# Antibody Fv designs against a PadR-domain protein

The target was the transcription regulator PadR N-terminal domain-containing protein from Actinomycetes.

Target sequence: MTGPTRAVLHVFLSADDVDHYGLAIGAATRLPSGTVHPILARLEGLDWLSSRWEDVDPADAGRPRRRLYRLTESGRTQARAAVAAADERRARLARRPALTPVQP

Starting Fv, with each chain numbered sequentially: VH: QVQLVQSGAEVKKPGASVKVSCKAFGYTFLMYAIHWVRQAPGQGLEWVGWIVPSSGVTRYAQKFQGRVTMTRDTSISTAYMELSRLRSDDTAVYYCARKSVSLGQALASWGQGTMVTVSS VL: DIQMTQSPSSVSASVGDRVTIACQASQYISKDLNWYQQRPGKAPQLLIYAASSLLSGVPSRFSGSGSGTDFTLTINSLQPEDFATYYCQQSYSSIYTFGGGTKLEIK

In silico complex, binder last:
Amino acid sequence: MTGPTRAVLHVFLSADDVDHYGLAIGAATRLPSGTVHPILARLEGLDWLSSRWEDVDPADAGRPRRRLYRLTESGRTQARAAVAAADERRARLARRPALTPVQP
Amino acid sequence: QVQLVQSGAEVKKPGASVKVSCKAFGYTFLMYAIHWVRQAPGQGLEWVGWIVPSSGVTRYAQKFQGRVTMTRDTSISTAYMELSRLRSDDTAVYYCARKSVSLGQALASWGQGTMVTVSS
Amino acid sequence: DIQMTQSPSSVSASVGDRVTIACQASQYISKDLNWYQQRPGKAPQLLIYAASSLLSGVPSRFSGSGSGTDFTLTINSLQPEDFATYYCQQSYSSIYTFGGGTKLEIK
């Protein structure tokens, strides 16, 4: 699992029963759209996400329709396991003692 | 290290509203939901709801629907909970807490609590 | 909403005792059950997540078990600092619910 994919999954798992869209995911993760959208496409291809177009009239909303993504039932389970494994690896590596020279 | 710092104690009369703040430090505010939990004196913990800072989406416990409003100001990493039409049984300590995705979706970091007293 | 039924509501015990606290969910919650300790006048603190995983720094005398609907928190060889109130809480649903609490008192 890549660092950017982990960050995107953290956003979905933080609110796992609601829709998210690319711009908000990018803002939360500080990732560019060119990184976020391929991740969303890949996760949808794995059936971890499903997507739909927002049901709004663009004229009334004052903006284009957004592509809304949410976790599938399978995606919720799989994403929780994958993120837990990835975060545990990061925590284990961060606990390694620093090797400090005897003197400055 | 995650730190949540809440606004100070409030004394209110029945029928008034209260707005409690929760300022976040030590993590990316937009990435994680902020939950609100209250505790009446001598009573258990009661979940009030959560807000997603990046989108503003909220979820409230049924008991509080129509009386609670959760908001945030992303520019100062601060979440808010407003409770209206206060009653004496709203007297409680109100906590904010951050969801930890990697720790079983648990509430791993808590604010210090804000005492809200509703009395005639 | 998923109801969490916690028992007993209180227990008196002595230093060195073993105490078991039960928590039952009204529906299947997998292992998405968390345990908190709350000392008087303090915010709750996470002890155990995912039914059985101890948070870093929590003494090994604490253990959790269970899956599905039935869960337990066990404290082996109680210490003076363990006298507090304990809460279970499910994170399976986006609508979180807590058990009623178990107050652990010194006998």

Nothing here was measured: the structures were predicted, and every binding outcome was inferred from them.

## The heavy loops at target S14 and D87

The first design combined heavy A33→S and heavy S102→R, and was predicted to bind about as well as the starting Fv, which remained the reference. In CDR-H1, A33 had hydrogen-bonded through its backbone to target S14; serine kept that bond and also reached the S14 backbone with its hydroxyl. In CDR-H3, arginine lay against target D87 much as serine had, without forming a salt bridge. Heavy R59 also came close to target R70, and repulsion between those like charges may have offset any gain.

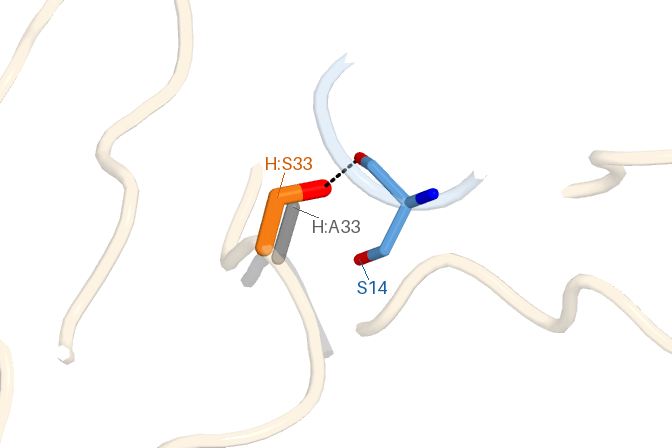
Heavy A33→S beside target S14, with the old side chain in gray, the new one in orange and the target in blue. In every panel, a dashed line is a polar contact in that particular model; only those that persist from model to model count as bonds in the text.

## CDR-H1 along the target helices

Heavy T28→I with heavy L30→W was computed to be strongly unfavorable. In the reference, heavy T28 only grazed target A28 and R30, while heavy L30 rested on the helical target residues A27 and A28. The new design could not be placed reliably on the target. Alanines offer a shallow surface that may leave little room for an indole, although either replacement could have been responsible.

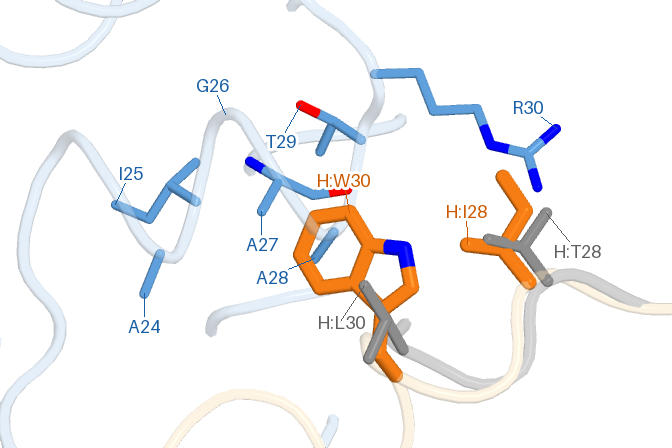
Heavy L30→W and T28→I, laid onto the reference pose, with target A24 through R30.

On its own, heavy M31→H made the Fv far less likely to bind, by the model. The methionine had lain across target A7, H10 and A28, bridging helical segments that are distant in sequence. Histidine gave no dependable complex to inspect. A rigid, polar ring probably could not follow this surface as a flexible, nonpolar chain did.

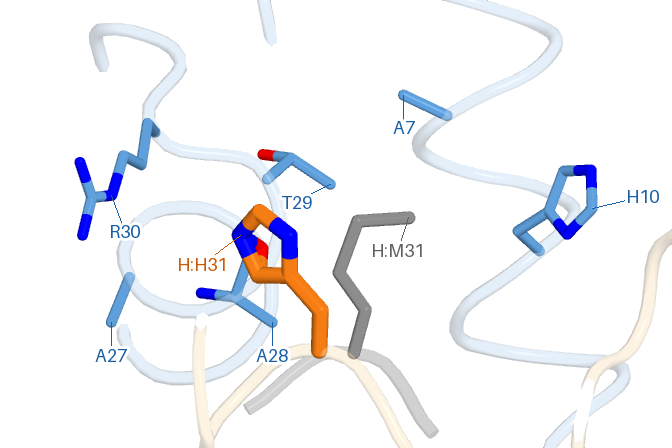
Heavy M31→H with target A7, H10 and A27 through R30.

## CDR-L3 and the heavy-chain loops

A design carrying heavy Y32→N and light S94→D was predicted to bind much more weakly. Heavy Y32 had both leaned on target H10 and hydrogen-bonded to it, while light S94, in CDR-L3, had hydrogen-bonded to target D17. The new binding geometry was uncertain. Asparagine lacks the reach and aromatic face of tyrosine, and aspartate would bring negative charge to an acidic loop, so each was a plausible liability.

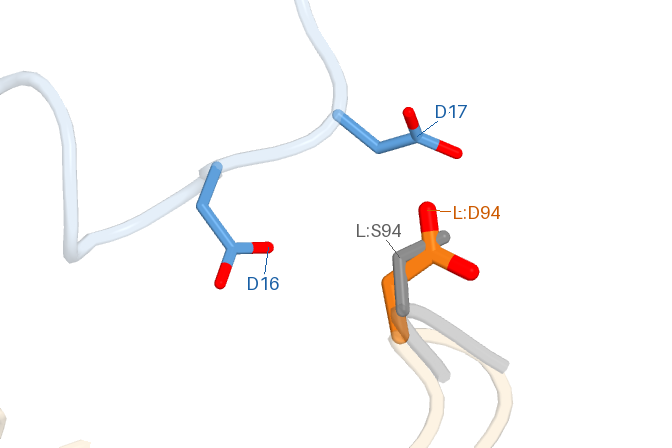
Light S94→D beside target D16 and D17.

Pairing heavy S54→K with light S94→G also sharply lowered the modelled likelihood of binding. Heavy S54, in CDR-H2, had only brushed target A24 and A28, but lysine might have crowded that nonpolar patch with a long, charged side chain. Glycine removed the light-chain hydroxyl that had bonded to target D17. With no trustworthy placement of the Fv, both explanations remained conjecture.

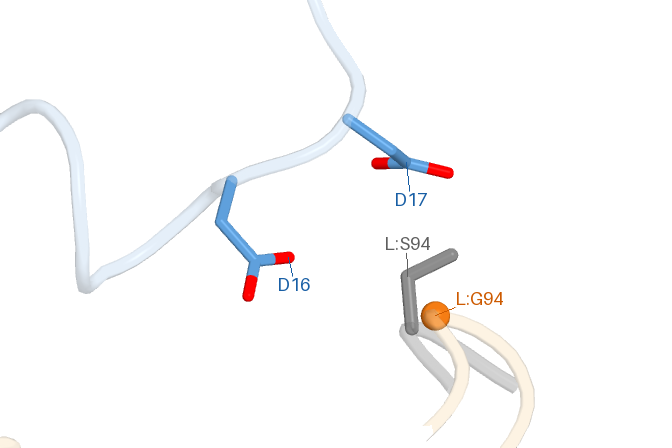
Light S94→G, laid onto the reference pose, near target D16 and D17.

Heavy Y32→L and heavy S102→E together were computed to be highly unfavorable. Leucine could not reproduce the hydrogen bond from tyrosine to target H10, and glutamate would have put a carboxylate beside that of target D87, where serine had been neutral. These were inferences from the reference, since the design did not settle into a convincing complex.

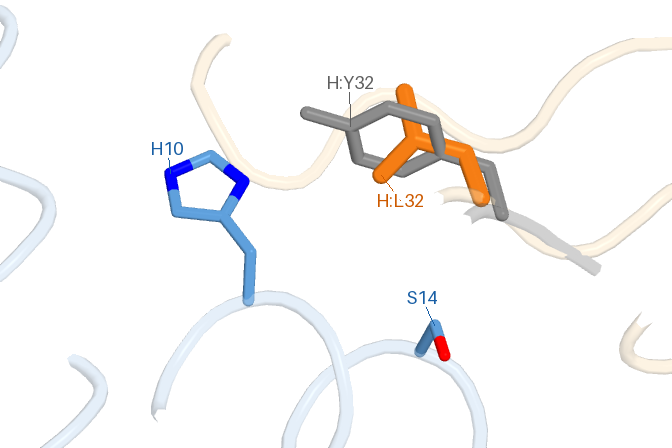
Heavy Y32→L with target H10 and S14.

The single replacement heavy L30→T gave far weaker predicted binding. Leucine had covered target A27 and A28, and with threonine the position of the Fv became unreliable. Threonine is shorter, more polar and branched next to the backbone, so it probably could not cover those methyl groups in the same way. Here the loss belonged to heavy position 30 alone.

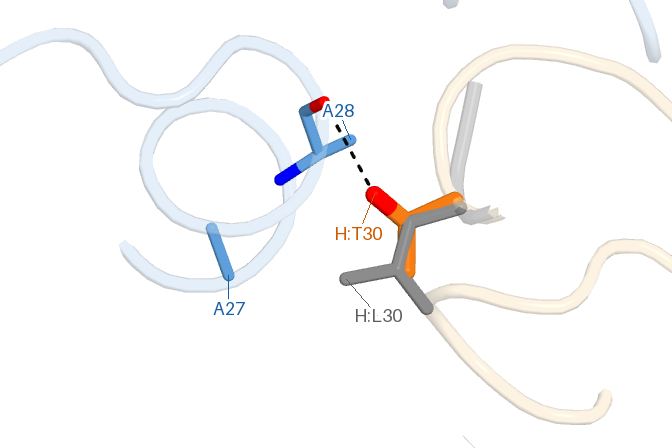
Heavy L30→T opposite target A27 and A28.

## CDR-H2 and the loop around target D19

With heavy S55→N, the Fv was predicted to bind more tightly. The serine had made no persistent contact with the target, whereas asparagine hydrogen-bonded to the backbone of target D19. Loops often leave peptide groups available for bonding, and the longer amide side chain apparently spanned a gap that serine could not. Heavy W50 lost its contact with target A15, but the balance was still favorable. This design became the reference, and heavy N55 was carried forward.

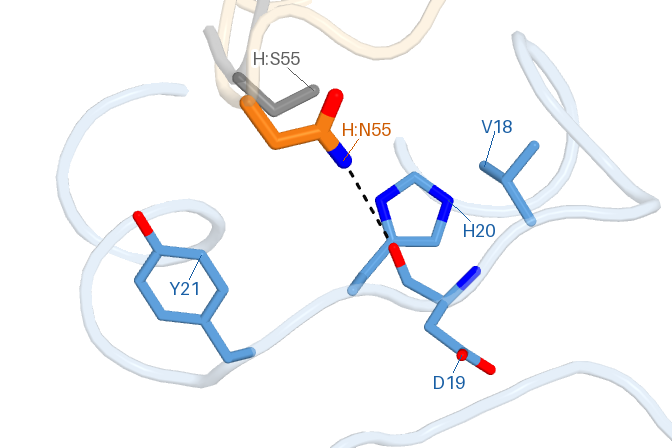
Heavy S55→N alongside target V18, D19, H20 and Y21.

## Around target R30, R76 and R80

Heavy T28→N combined with heavy Q105→G was less likely to bind, by the model, than the new reference. Where threonine had merely skimmed the surface, asparagine hydrogen-bonded to the backbone of target A28 and lay against target R30. Heavy W50 also regained target A15. In CDR-H3, glycine gave up the faint contact of glutamine with target L13 and R80. The contacts alone did not explain the decline; extra flexibility from glycine in that loop was one possibility.

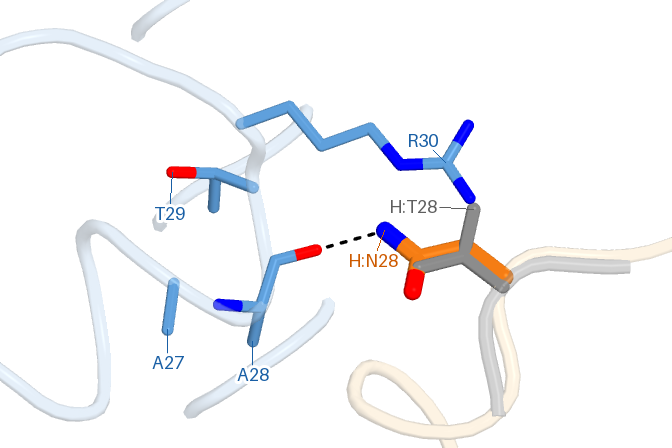
Heavy T28→N with target A27 through R30.

In CDR-L3, light Y92→D and light S94→D were jointly computed to be unfavorable. Light position 92 kept its hydrogen bond to target R76, which used the binder's backbone. Light D94 exchanged the serine's bond to target D17 for bonds to the backbone of target D16 and D17, and it touched target A15. Heavy W50 met A15 too, and the backbone of light S91 bonded to target R80. Against these gains, light D94 sat near the like charge of target D16, which may have been the larger effect, though losing the tyrosine ring could also have mattered.

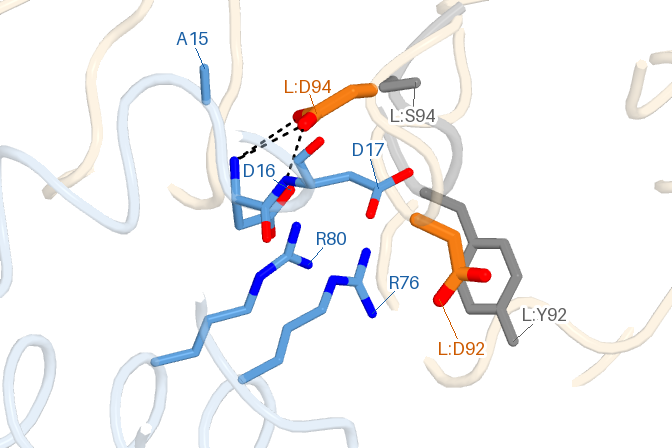
Light S94→D and Y92→D with target A15, D16, D17, R76 and R80.

## The helical face and the adjoining acidic loop

Predicted binding fell steeply with heavy L30→I and heavy R59→Y. Leucine had rested on target A27 and A28, and the CDR-H2 arginine had formed a salt bridge with target D17. No credible complex emerged for the design. Isoleucine preserves hydrophobicity but moves the branch toward the backbone, while tyrosine cannot supply a positive charge, so shape, charge or both may have been at fault.

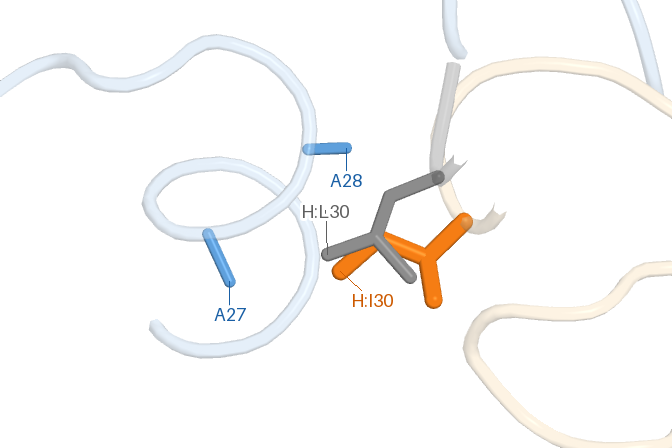
Heavy L30→I next to target A27 and A28.

The design with heavy M31→F and heavy S102→H was far less likely to bind, by the model. In this reference, heavy M31 nestled among target A7, V11 and A28, and heavy S102 touched target D87. The contacts of the new rings could not be established. Given the earlier result for heavy M31→H, a poor fit of phenylalanine in the methionine site seemed likely, although heavy H102 could have contributed.

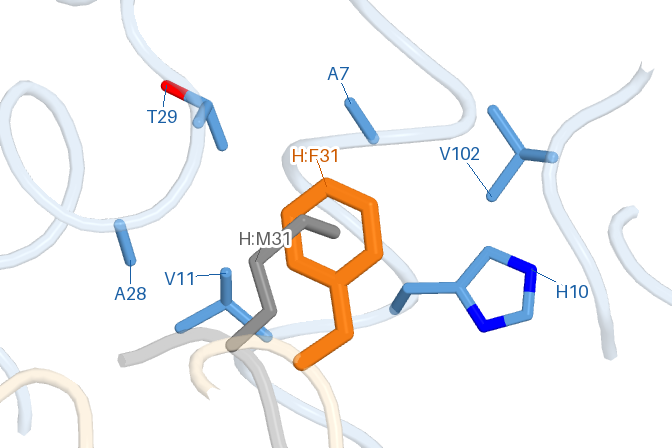
Heavy M31→F among target residues including A7, H10, V11 and A28.

Introducing heavy Y32→Q and heavy K99→Q was computed to be very unfavorable. The tyrosine had engaged target H10, while the CDR-H3 lysine had lain against target S14 and hydrogen-bonded to the backbone of target L13 and S14. Those residues end a helix, where exposed carbonyls suit an ammonium group. The design had no well-defined bound arrangement, but glutamine would have supplied neither the ring at one site nor the charge at the other.

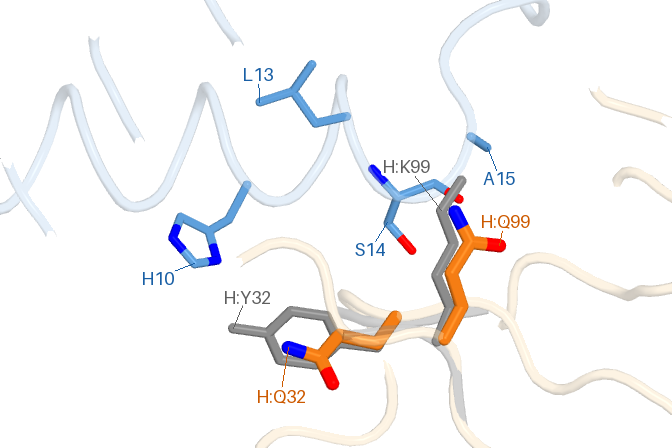
Heavy K99→Q and Y32→Q, laid onto the reference pose, with target H10, L13, S14 and A15.

Heavy Y32→P alongside light S94→T was predicted to bind far more weakly. Again, the Fv could not be positioned with confidence. Proline removed the aromatic side chain that had met target H10 and may have distorted CDR-H1. Threonine retained a hydroxyl that could in principle bond to target D17, making proline the likelier cause, although neither replacement was tested alone.

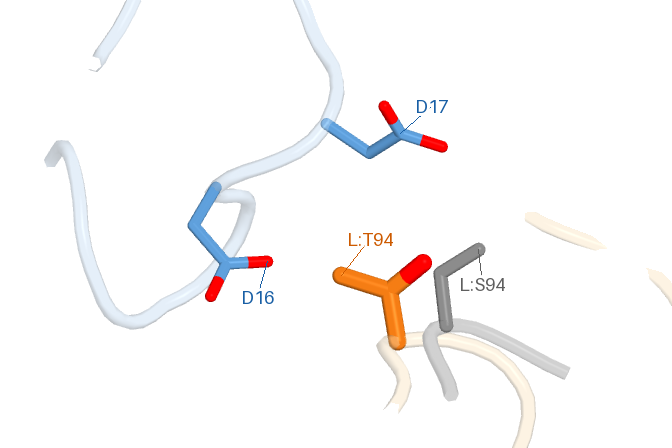
Light S94→T near target D16 and D17.

## CDR-H1 and CDR-H3 across the site

Heavy A33→S with heavy S102→T made binding more likely, by the model. Heavy S33 kept the backbone-mediated bond to target S14 and added a side-chain bond to that residue's backbone. Heavy T102 lay against target D87 as serine had, perhaps more snugly with its extra methyl group. The same serine at heavy position 33 had brought no net gain when paired with heavy R102, but that design also lacked heavy N55, so the credit could not be divided. Both replacements passed into the new reference.

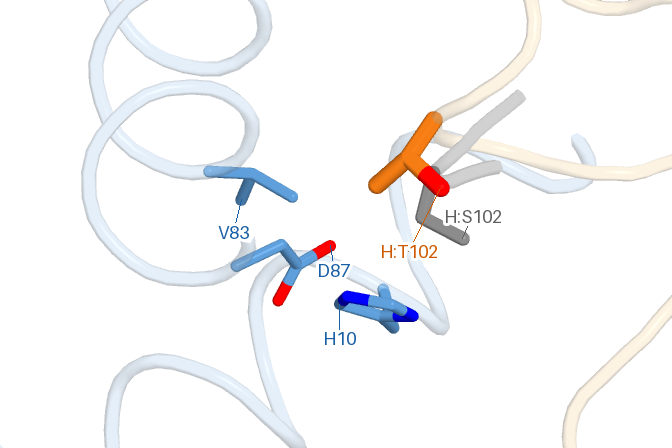
Heavy S102→T with target H10, V83 and D87.

The combination of heavy T28→H and heavy Q105→Y was predicted to bind more tightly still. Both old side chains had made only glancing contact. Histidine now hydrogen-bonded to the backbone of target A27 and A28 and to target R30, while resting against A28 and R30. Tyrosine settled against target L13 and R80, where a broad ring suits the leucine and the long arginine side chain.

Elsewhere, heavy W50 regained target A15 and heavy N55 met target Y21, while heavy M31 lost target A28 and heavy R59 approached the like charge of target R70. Fuller contact at the replaced positions plausibly outweighed those costs. The pair was carried forward together as part of the reference.

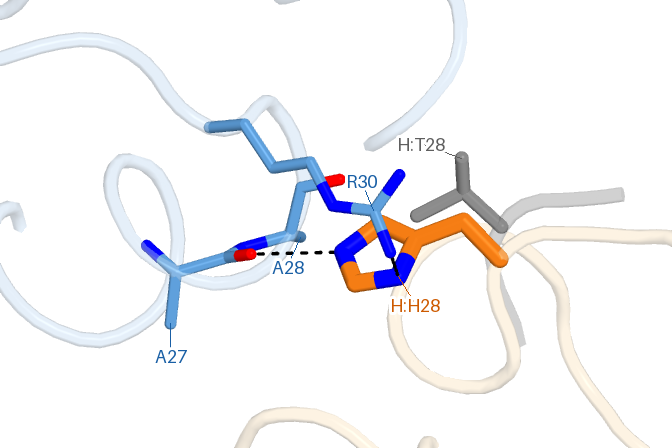
Heavy T28→H with target A27, A28 and R30.

On that background, heavy M31→Y was computed to be severely unfavorable, and the reference stood. Methionine had been lying on target A7 and H10, and tyrosine left no reliable picture of the complex. Histidine, phenylalanine and tyrosine differ in polarity, yet each accompanied a large loss here, suggesting that the site could not readily accommodate a rigid ring.

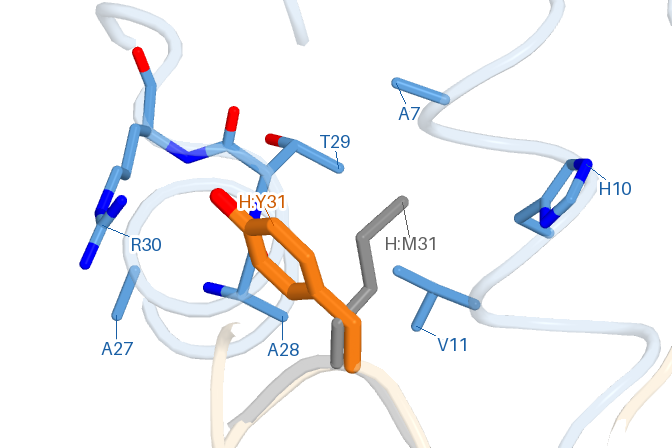
Heavy M31→Y, laid onto the reference pose, with target A7, H10, V11 and A27 through R30.

## The whole interface

The best design carried heavy T28→H, A33→S, S55→N, S102→T and Q105→Y, with the light chain unchanged. It was predicted to bind far more tightly than the starting Fv, and its interface was modelled with confidence.

Its sequence was: VH: QVQLVQSGAEVKKPGASVKVSCKAFGYHFLMYSIHWVRQAPGQGLEWVGWIVPSNGVTRYAQKFQGRVTMTRDTSISTAYMELSRLRSDDTAVYYCARKSVTLGYALASWGQGTMVTVSS VL: DIQMTQSPSSVSASVGDRVTIACQASQYISKDLNWYQQRPGKAPQLLIYAASSLLSGVPSRFSGSGSGTDFTLTINSLQPEDFATYYCQQSYSSIYTFGGGTKLEIK

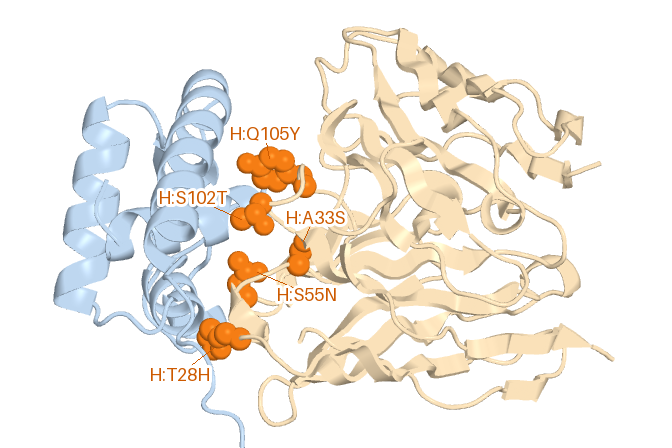
The whole final complex, with the target in pale blue, the binder in pale orange and the side chains that differ from the start as orange spheres.

The predictions favored a closely fitted CDR-H1 on the target helices: leucine at heavy 30 over target A27 and A28, flexible methionine at heavy 31 against target A7 and H10, and tyrosine at heavy 32 on target H10. Single replacements supported the first two preferences, while the third rested on paired ones. Heavy K99 and V101 complemented this core with a positive charge and a nonpolar surface at target L13 and S14.

Around the core, the favored side chains reached exposed target backbone or filled loose contacts. The clearest case was heavy N55 at target D19. Heavy H28 with Y105, and the small hydroxyl-bearing heavy S33 with T102, were favorable as pairs. The best design also kept heavy R59 and light S94 bonded to target D17, and the acidic light D32 paired with target R80.

The predictions argued against rings at heavy 31 and threonine at heavy 30. Less directly, they disfavored tryptophan or isoleucine at heavy 30, giving up heavy Y32, R59 or K99, and placing carboxylates near target D16, D17 or D87.